Designing a nanobody against CbpM

A leucine in the loop at the very start of the target sits amid several side chains of the starting nanobody. The target is the chaperone-modulator protein CbpM from Pseudomonadota, and the site combines that loop with neighboring helices. All structures and binding effects here are computed predictions, not laboratory measurements.

Target sequence: MIVLDEEEITLADLTRTCRVRTEWVMELVDEGVIEPRSHAGPQWRFSATSIVRIQKAQRLQSDLGVNVPGIALALQLLDRIDNLESRLRAASVRPELHDHDDD

Starting nanobody: QVQLVETGGGLVQPGGSLRLSCAASGFTISDDVMGWARQVPGKGLEWVSYIFPEDYTLYQDSVKGRFTISRDNAKSTVYLQMNSLKPEDTAVYYCATFKVGSSDTPILESWGQGTQVTVSS

The predicted pose of the binder on its target:
Amino acid sequence: MIVLDEEEITLADLTRTCRVRTEWVMELVDEGVIEPRSHAGPQWRFSATSIVRIQKAQRLQSDLGVNVPGIALALQLLDRIDNLESRLRAASVRPELHDHDDD
Amino acid sequence: QVQLVETGGGLVQPGGSLRLSCAASGFTISDDVMGWARQVPGKGLEWVSYIFPEDYTLYQDSVKGRFTISRDNAKSTVYLQMNSLKPEDTAVYYCATFKVGSSDTPILESWGQGTQVTVSS
């Protein structure tokens, strides 16, 4: 069985897959851009979805030239926008049904 | 709005091959996770394969070595090449996209209407 949110990738595989330096990934962790699922000892593991977060961080750095604190701020704001938009759509899931509530 | 359209299903004999295509619009497929799921008759939905940015791929054990997920970003299309098909691969196949934020839990964003694959002997 394969479940996307249970899939993990090691730090070594993450850095190799994304072609980034380990030091840069550690900066992302320090700033809260990504969080390890397990960090007992030297074998850090991440959700495989961290690949997506790292790609977004790379584009912000390459396109805008922002440092890691700037990347973290940008992603936090984008995540908040996504969250607010999602909550707004959920609030409109049950629109007034004129046919059901005819006066 | 993200729209996904699956094609390429059909009837095939055991041991045969099919290539499924998933055309995406309104979204940049290289930025997020795409996947294939299947609805097997008499069973629930099960995830078959995922493709991540940088072409990191994952496969269900039952299809490893037989199925290959890939994508062509210029065409906004994800493929599932299915070889050595077996009767148990008979299902409706759906492609899907996921949104990944700060949470480890990906959110299913969109999925298509599905394409039928029938492997009959």

Numbering runs sequentially along each chain, without an antibody scheme. Every swap is in the binder, and each mutant is built on and compared with the current lead, initially the starting nanobody.

Mutant 1. Problem: What do Y50W and Y56Q do together in CDR2? Solution: Predicted binding is much weaker. Binder Y50 lies against target I2 and L4, and binder Y56 against target I9, T17 and I51. Extra bulk or the loss of a ring could disturb these largely nonpolar contacts, but the model cannot place the mutant reliably.

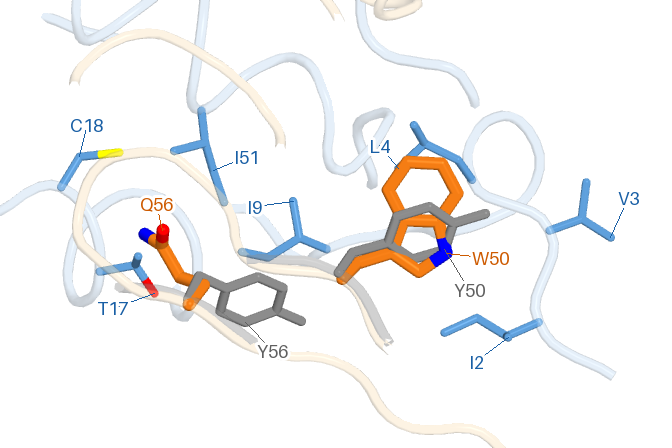
Y50W and Y56Q laid onto the earlier pose near target I2, L4, I9 and I51, with old side chains gray, new ones orange and target residues blue. These views use one predicted model apiece and draw its polar contacts as dashes; the text counts only contacts that most of the models share.

Mutant 2. Problem: How do F52W and Y56M fare in CDR2? Solution: The pair is computed to be highly unfavorable, with no dependable pose. Binder F52 sits among target L4, A48, T49 and I51, where tryptophan may not fit, though removing the binder's Y56 ring could equally be responsible.

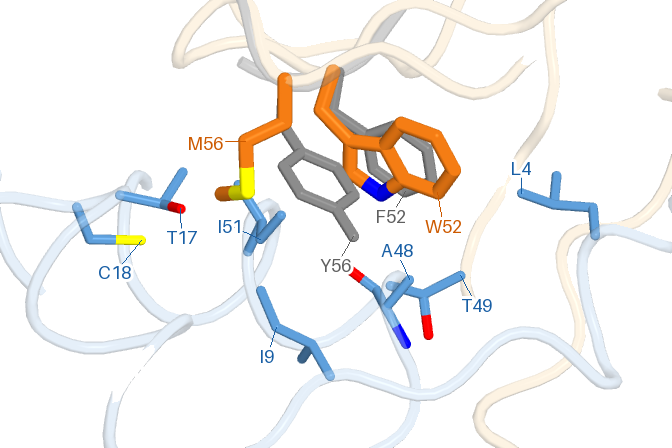
F52W and Y56M laid onto the earlier pose near target L4, T17, A48 and I51.

Mutant 3. Problem: What follows from Y50R in CDR2 with T105S in CDR3? Solution: The mutant is less likely to bind, by the model. The arginine trades target I2 and L4 for a salt bridge to target E7, while the serine loses a faint contact with target D5. Binder F52 also leaves target L4, so the charge pair may not repay the lost hydrophobic contact.

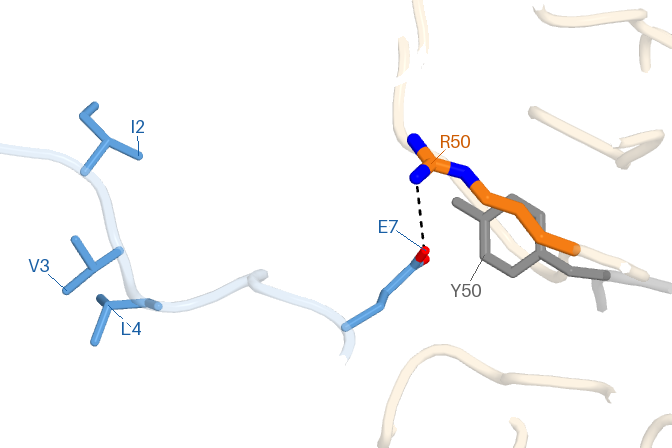
Y50R with target I2, L4 and E7.

Mutant 4. Problem: What does L58M do alone in CDR2? Solution: Predicted binding is essentially unchanged, so the swap is not kept. Methionine, hydrophobic like leucine, stays against target E7 and also reaches target A48, without evident benefit.

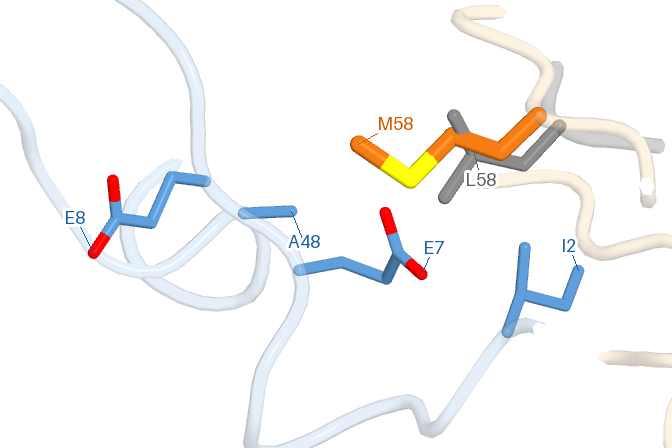
L58M with target E7 and A48.

Mutant 5. Problem: What if V33P in CDR1 joins E54D and L58M in CDR2? Solution: The model finds binding far less likely and settles on no pose. Binder V33 ordinarily meets target L4, and binder E54 meets target T17. Since L58M alone is neutral, suspicion falls on proline's rigid backbone or the shorter acid.

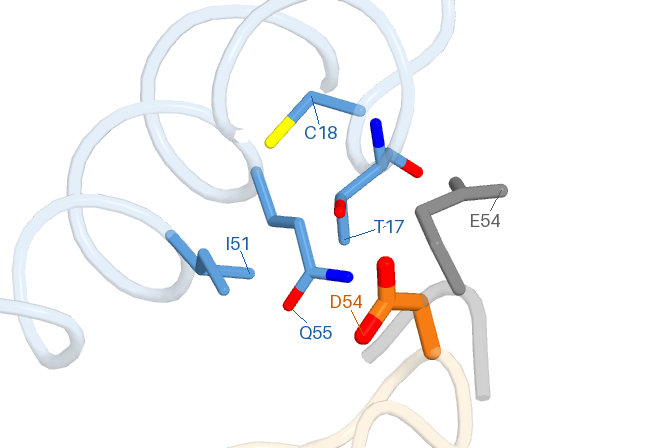
E54D with target T17, C18, I51 and Q55.

Mutant 6. Problem: What is the effect of V33L in CDR1? Solution: It is computed to be favorable, and this mutant becomes the current lead. Leucine touches target L4 as valine does. Binder D31 gains a hydrogen bond to target Q55 and binder Q60 reaches target I2, while binder F98 leaves target L4. The longer side chain may reseat its neighbors.

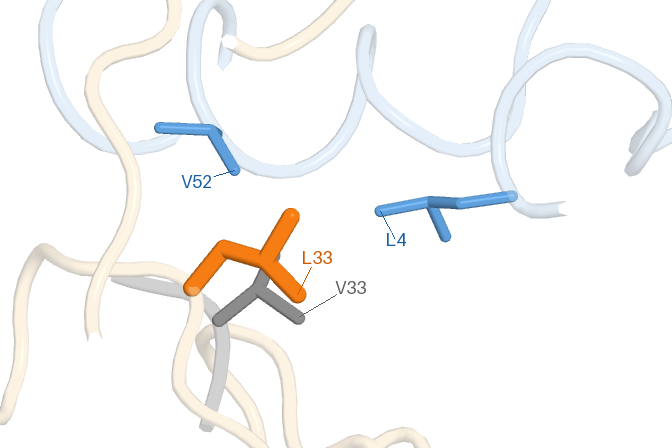
V33L with target L4 and V52.

Mutant 7. Problem: How do L33V, E54A and P106L act across the three CDRs? Solution: Predicted binding stays about level, and the lead stands. The pose shifts, with the valine and leucine both losing target L4, while alanine keeps glutamate's contact with target T17. The contacts do not explain why these losses cost so little.

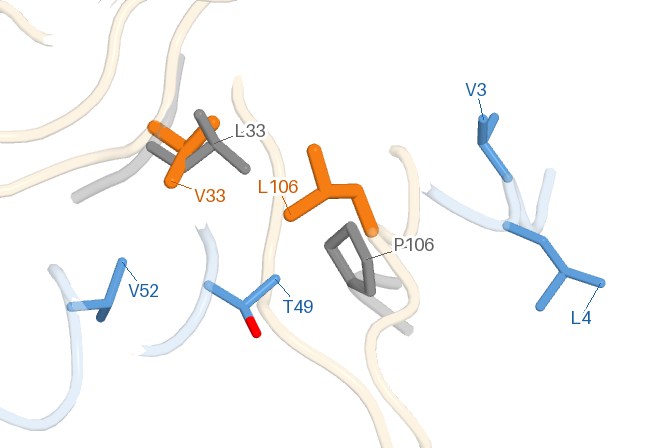
P106L and L33V with target L4, T49 and V52.

Mutant 8. Problem: What happens with L33V in CDR1 plus E54G and D55G in CDR2? Solution: Predicted binding is weaker. Valine still meets target L4, but binder G54 loses target T17 and binder P53 loses target I51. Binder position 55 has no lasting contact either way. Adjacent glycines may loosen the loop, and the benefit of leucine is removed too.

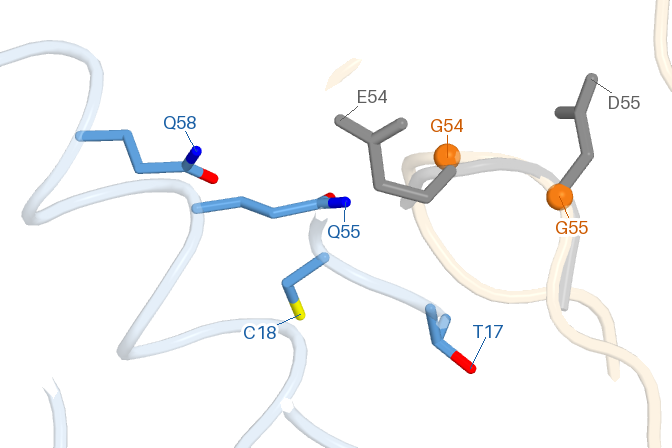
E54G and D55G with target T17 and Q55.

Mutant 9. Problem: What comes of L33M, Y56Q and D104S, one in each CDR? Solution: The combination is computed to be very unfavorable, and the binder shifts position. Methionine loses target L4, glutamine trades target T17 and I51 for a hydrogen bond to target Q55, and serine gives up the salt bridge to target R37. New backbone hydrogen bonds to target S47 and T49 apparently fail to compensate.

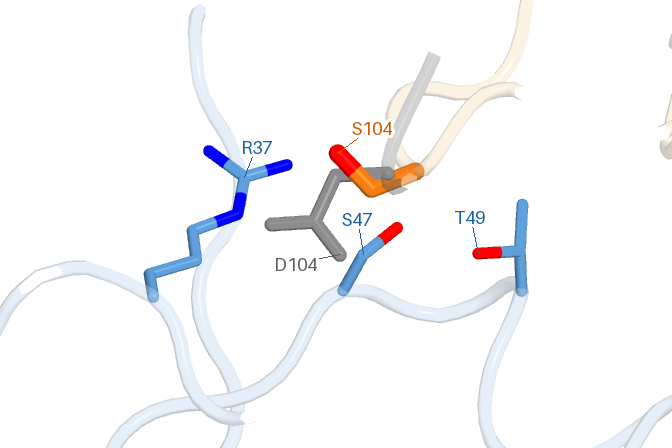
D104S with target R37, S47 and T49.

Mutant 10. Problem: How does L33I in CDR1 combine with V100A in CDR3? Solution: Binding becomes much less likely, by the model, and the pose is uncertain. Isoleucine branches closer to the backbone and may sit differently against target L4, while alanine offers less surface to target V52. Either could matter.

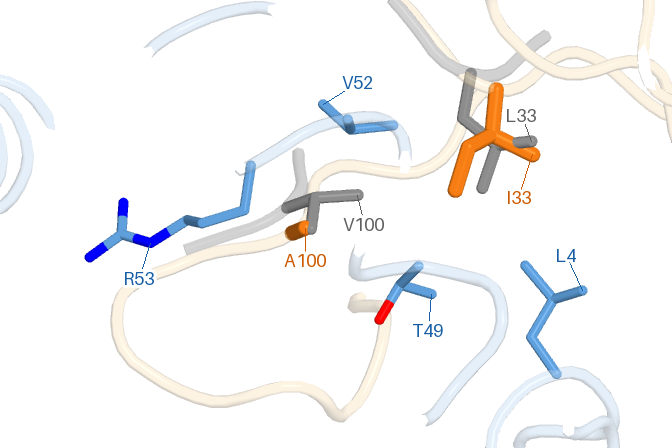
V100A and L33I with target L4, T49 and V52.

Mutant 11. Problem: What do L33R, P53L and P106A do across the CDRs? Solution: Predicted binding is far weaker, and no trustworthy complex emerges. In the lead, binder P53 rests against target I51, V52 and Q55, and binder P106 against target L4 and T49. Replacing both may reshape the loops, while arginine could bring charge beside the nonpolar target L4.

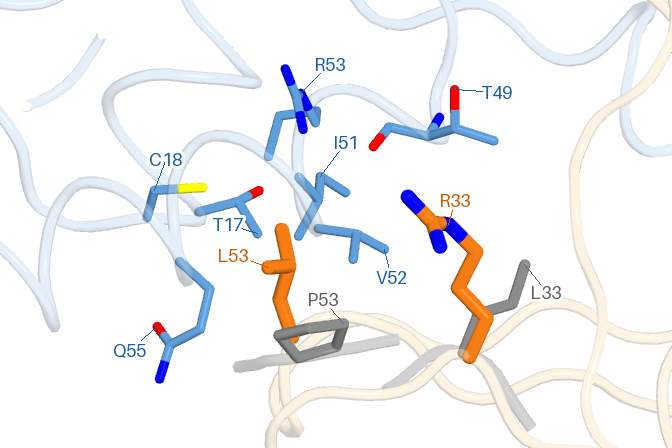
P53L and L33R laid onto the earlier pose near target I51, V52 and Q55.

Mutant 12. Problem: What results from G101E, D104L and P106D in CDR3? Solution: The set is computed to be strongly unfavorable, leaving the pose unresolved. Leucine cannot keep the salt bridge to target R37, and aspartate replaces a nonpolar neighbor of target L4. Glutamate may also strain the backbone where binder G101 hydrogen-bonds to target R53.

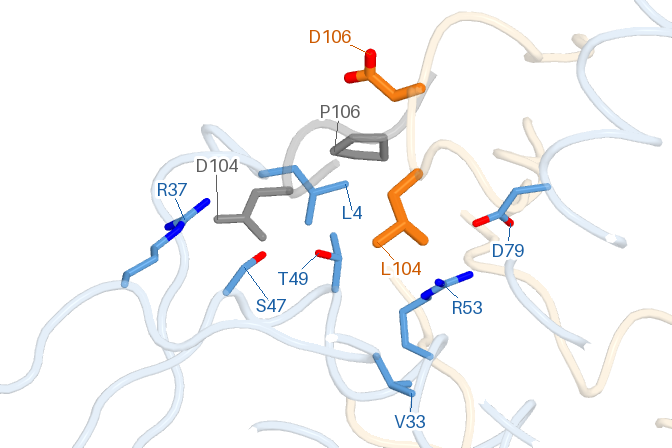
D104L and P106D laid onto the earlier pose near target L4, R37 and T49.

Mutant 13. Problem: How do Y50F and E54Y in CDR2 fare with L108M in CDR3? Solution: Predicted binding is stronger, and all three swaps enter the current lead. Where glutamate meets only target T17, tyrosine also covers target C18, I51 and Q55 and hydrogen-bonds to target Q58. Phenylalanine keeps target I2 and L4, and methionine brushes target I2. The tyrosine's broad contact is a plausible cause, though it is not isolated here.

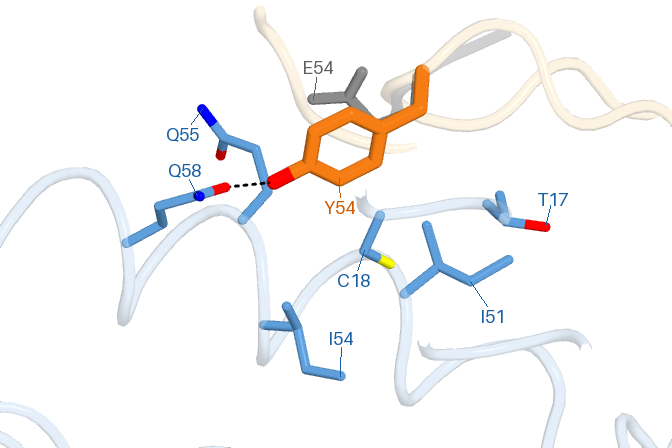
E54Y with target T17, C18, I51, Q55 and Q58.

Mutant 14. Problem: What about D32S in CDR1 with F50Y and Y54K in CDR2? Solution: The mutant is far less likely to bind, by the model, which offers no reliable pose. Binder D32 has no persistent contact, and earlier leads carry Y50. Suspicion therefore falls on lysine, which lacks a flat ring to lay across target C18 and I51.

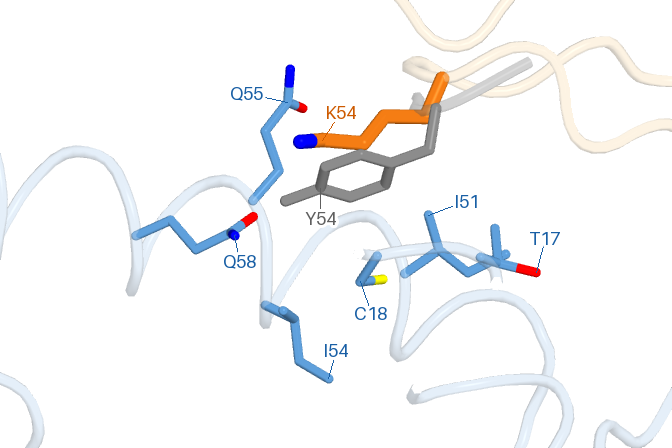
Y54K with target T17, C18, I51 and Q58.

Mutant 15. Problem: What do S30G in CDR1 and P106L in CDR3 do? Solution: They are computed to be favorable, and both pass into the current lead. Leucine keeps target L4 and T49 and adds a backbone-to-backbone hydrogen bond with target I2, perhaps through the amide hydrogen that proline lacks. Binder G30 has no lasting contact, but binder D32 takes over the salt bridge to target R59 from D31. Mutant 7 also carries P106L without gain, so context may matter.

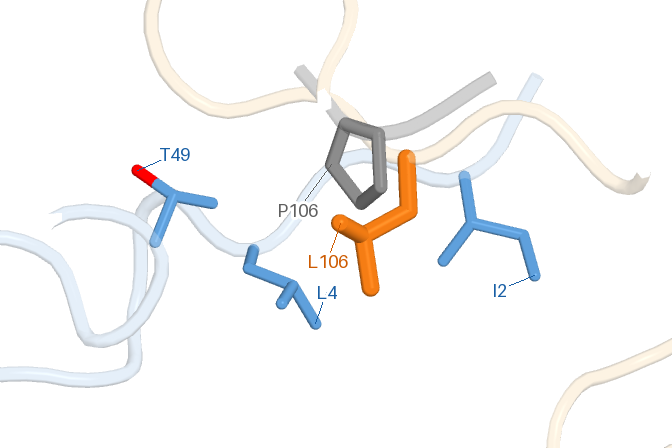
P106L with target I2, L4 and T49.

Mutant 16. Problem: What does Y54G do alone in CDR2? Solution: Predicted binding is weaker, so tyrosine stays. Glycine only grazes target T17, giving up target C18, I51, Q55 and Q58, and binder D32 loses its bonds to target Q55 and R59. This single swap shows that the tyrosine contributes in the model, possibly also by steadying its neighbors.

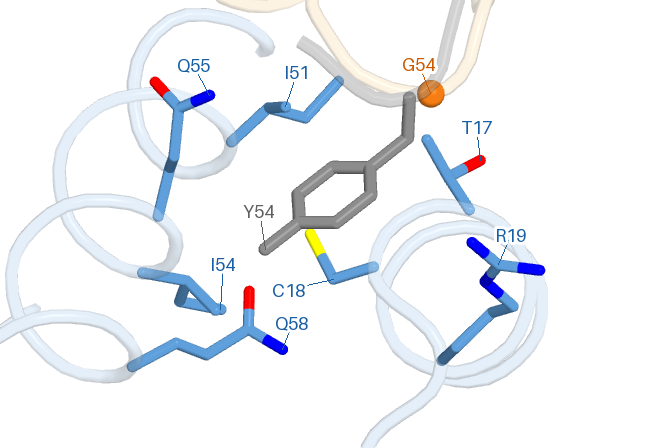
Y54G with target T17, C18, I51, Q55 and Q58.

The best design is mutant 15, carrying S30G, V33L, Y50F, E54Y, P106L and L108M. Its predicted binding is much stronger than the starting nanobody's, and its interface is modelled with confidence.

Final nanobody: QVQLVETGGGLVQPGGSLRLSCAASGFTIGDDLMGWARQVPGKGLEWVSFIFPYDYTLYQDSVKGRFTISRDNAKSTVYLQMNSLKPEDTAVYYCATFKVGSSDTLIMESWGQGTQVTVSS

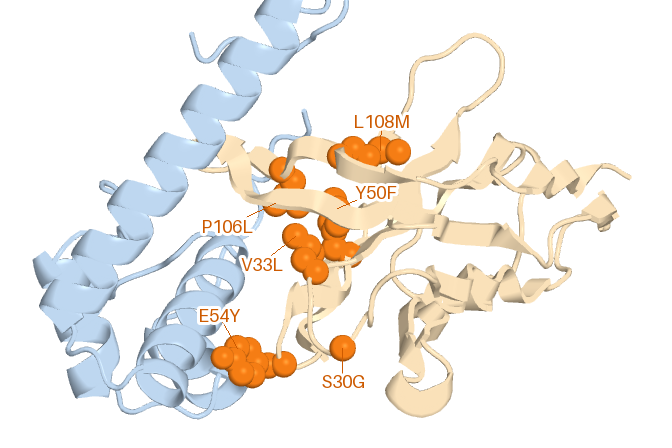
The final complex, with the target pale blue, the binder pale orange and side chains that differ from the start as orange spheres.

The predictions favor hydrophobic cover for target I2 and L4, supplied by binder W47, F50, F98 and L106, along with backbone pairing from binder D104 and L106. Across the helical surface around target T17, I51 and V52, they favor the rings of binder F52, P53, Y54 and Y56, flanked by aliphatic L33 and V100. Binder Y54 also offers a hydrogen bond to target Q58, and the acids D32 and D104 pair with target R59 and R37.

Single swaps support leucine over valine at binder position 33 and tyrosine over glycine at 54. The cautions rest on combined swaps and are less certain: the predictions disfavor tryptophan at binder positions 50 or 52, charge beside target L4, and removal of the binder's Y56 ring or D104 acid.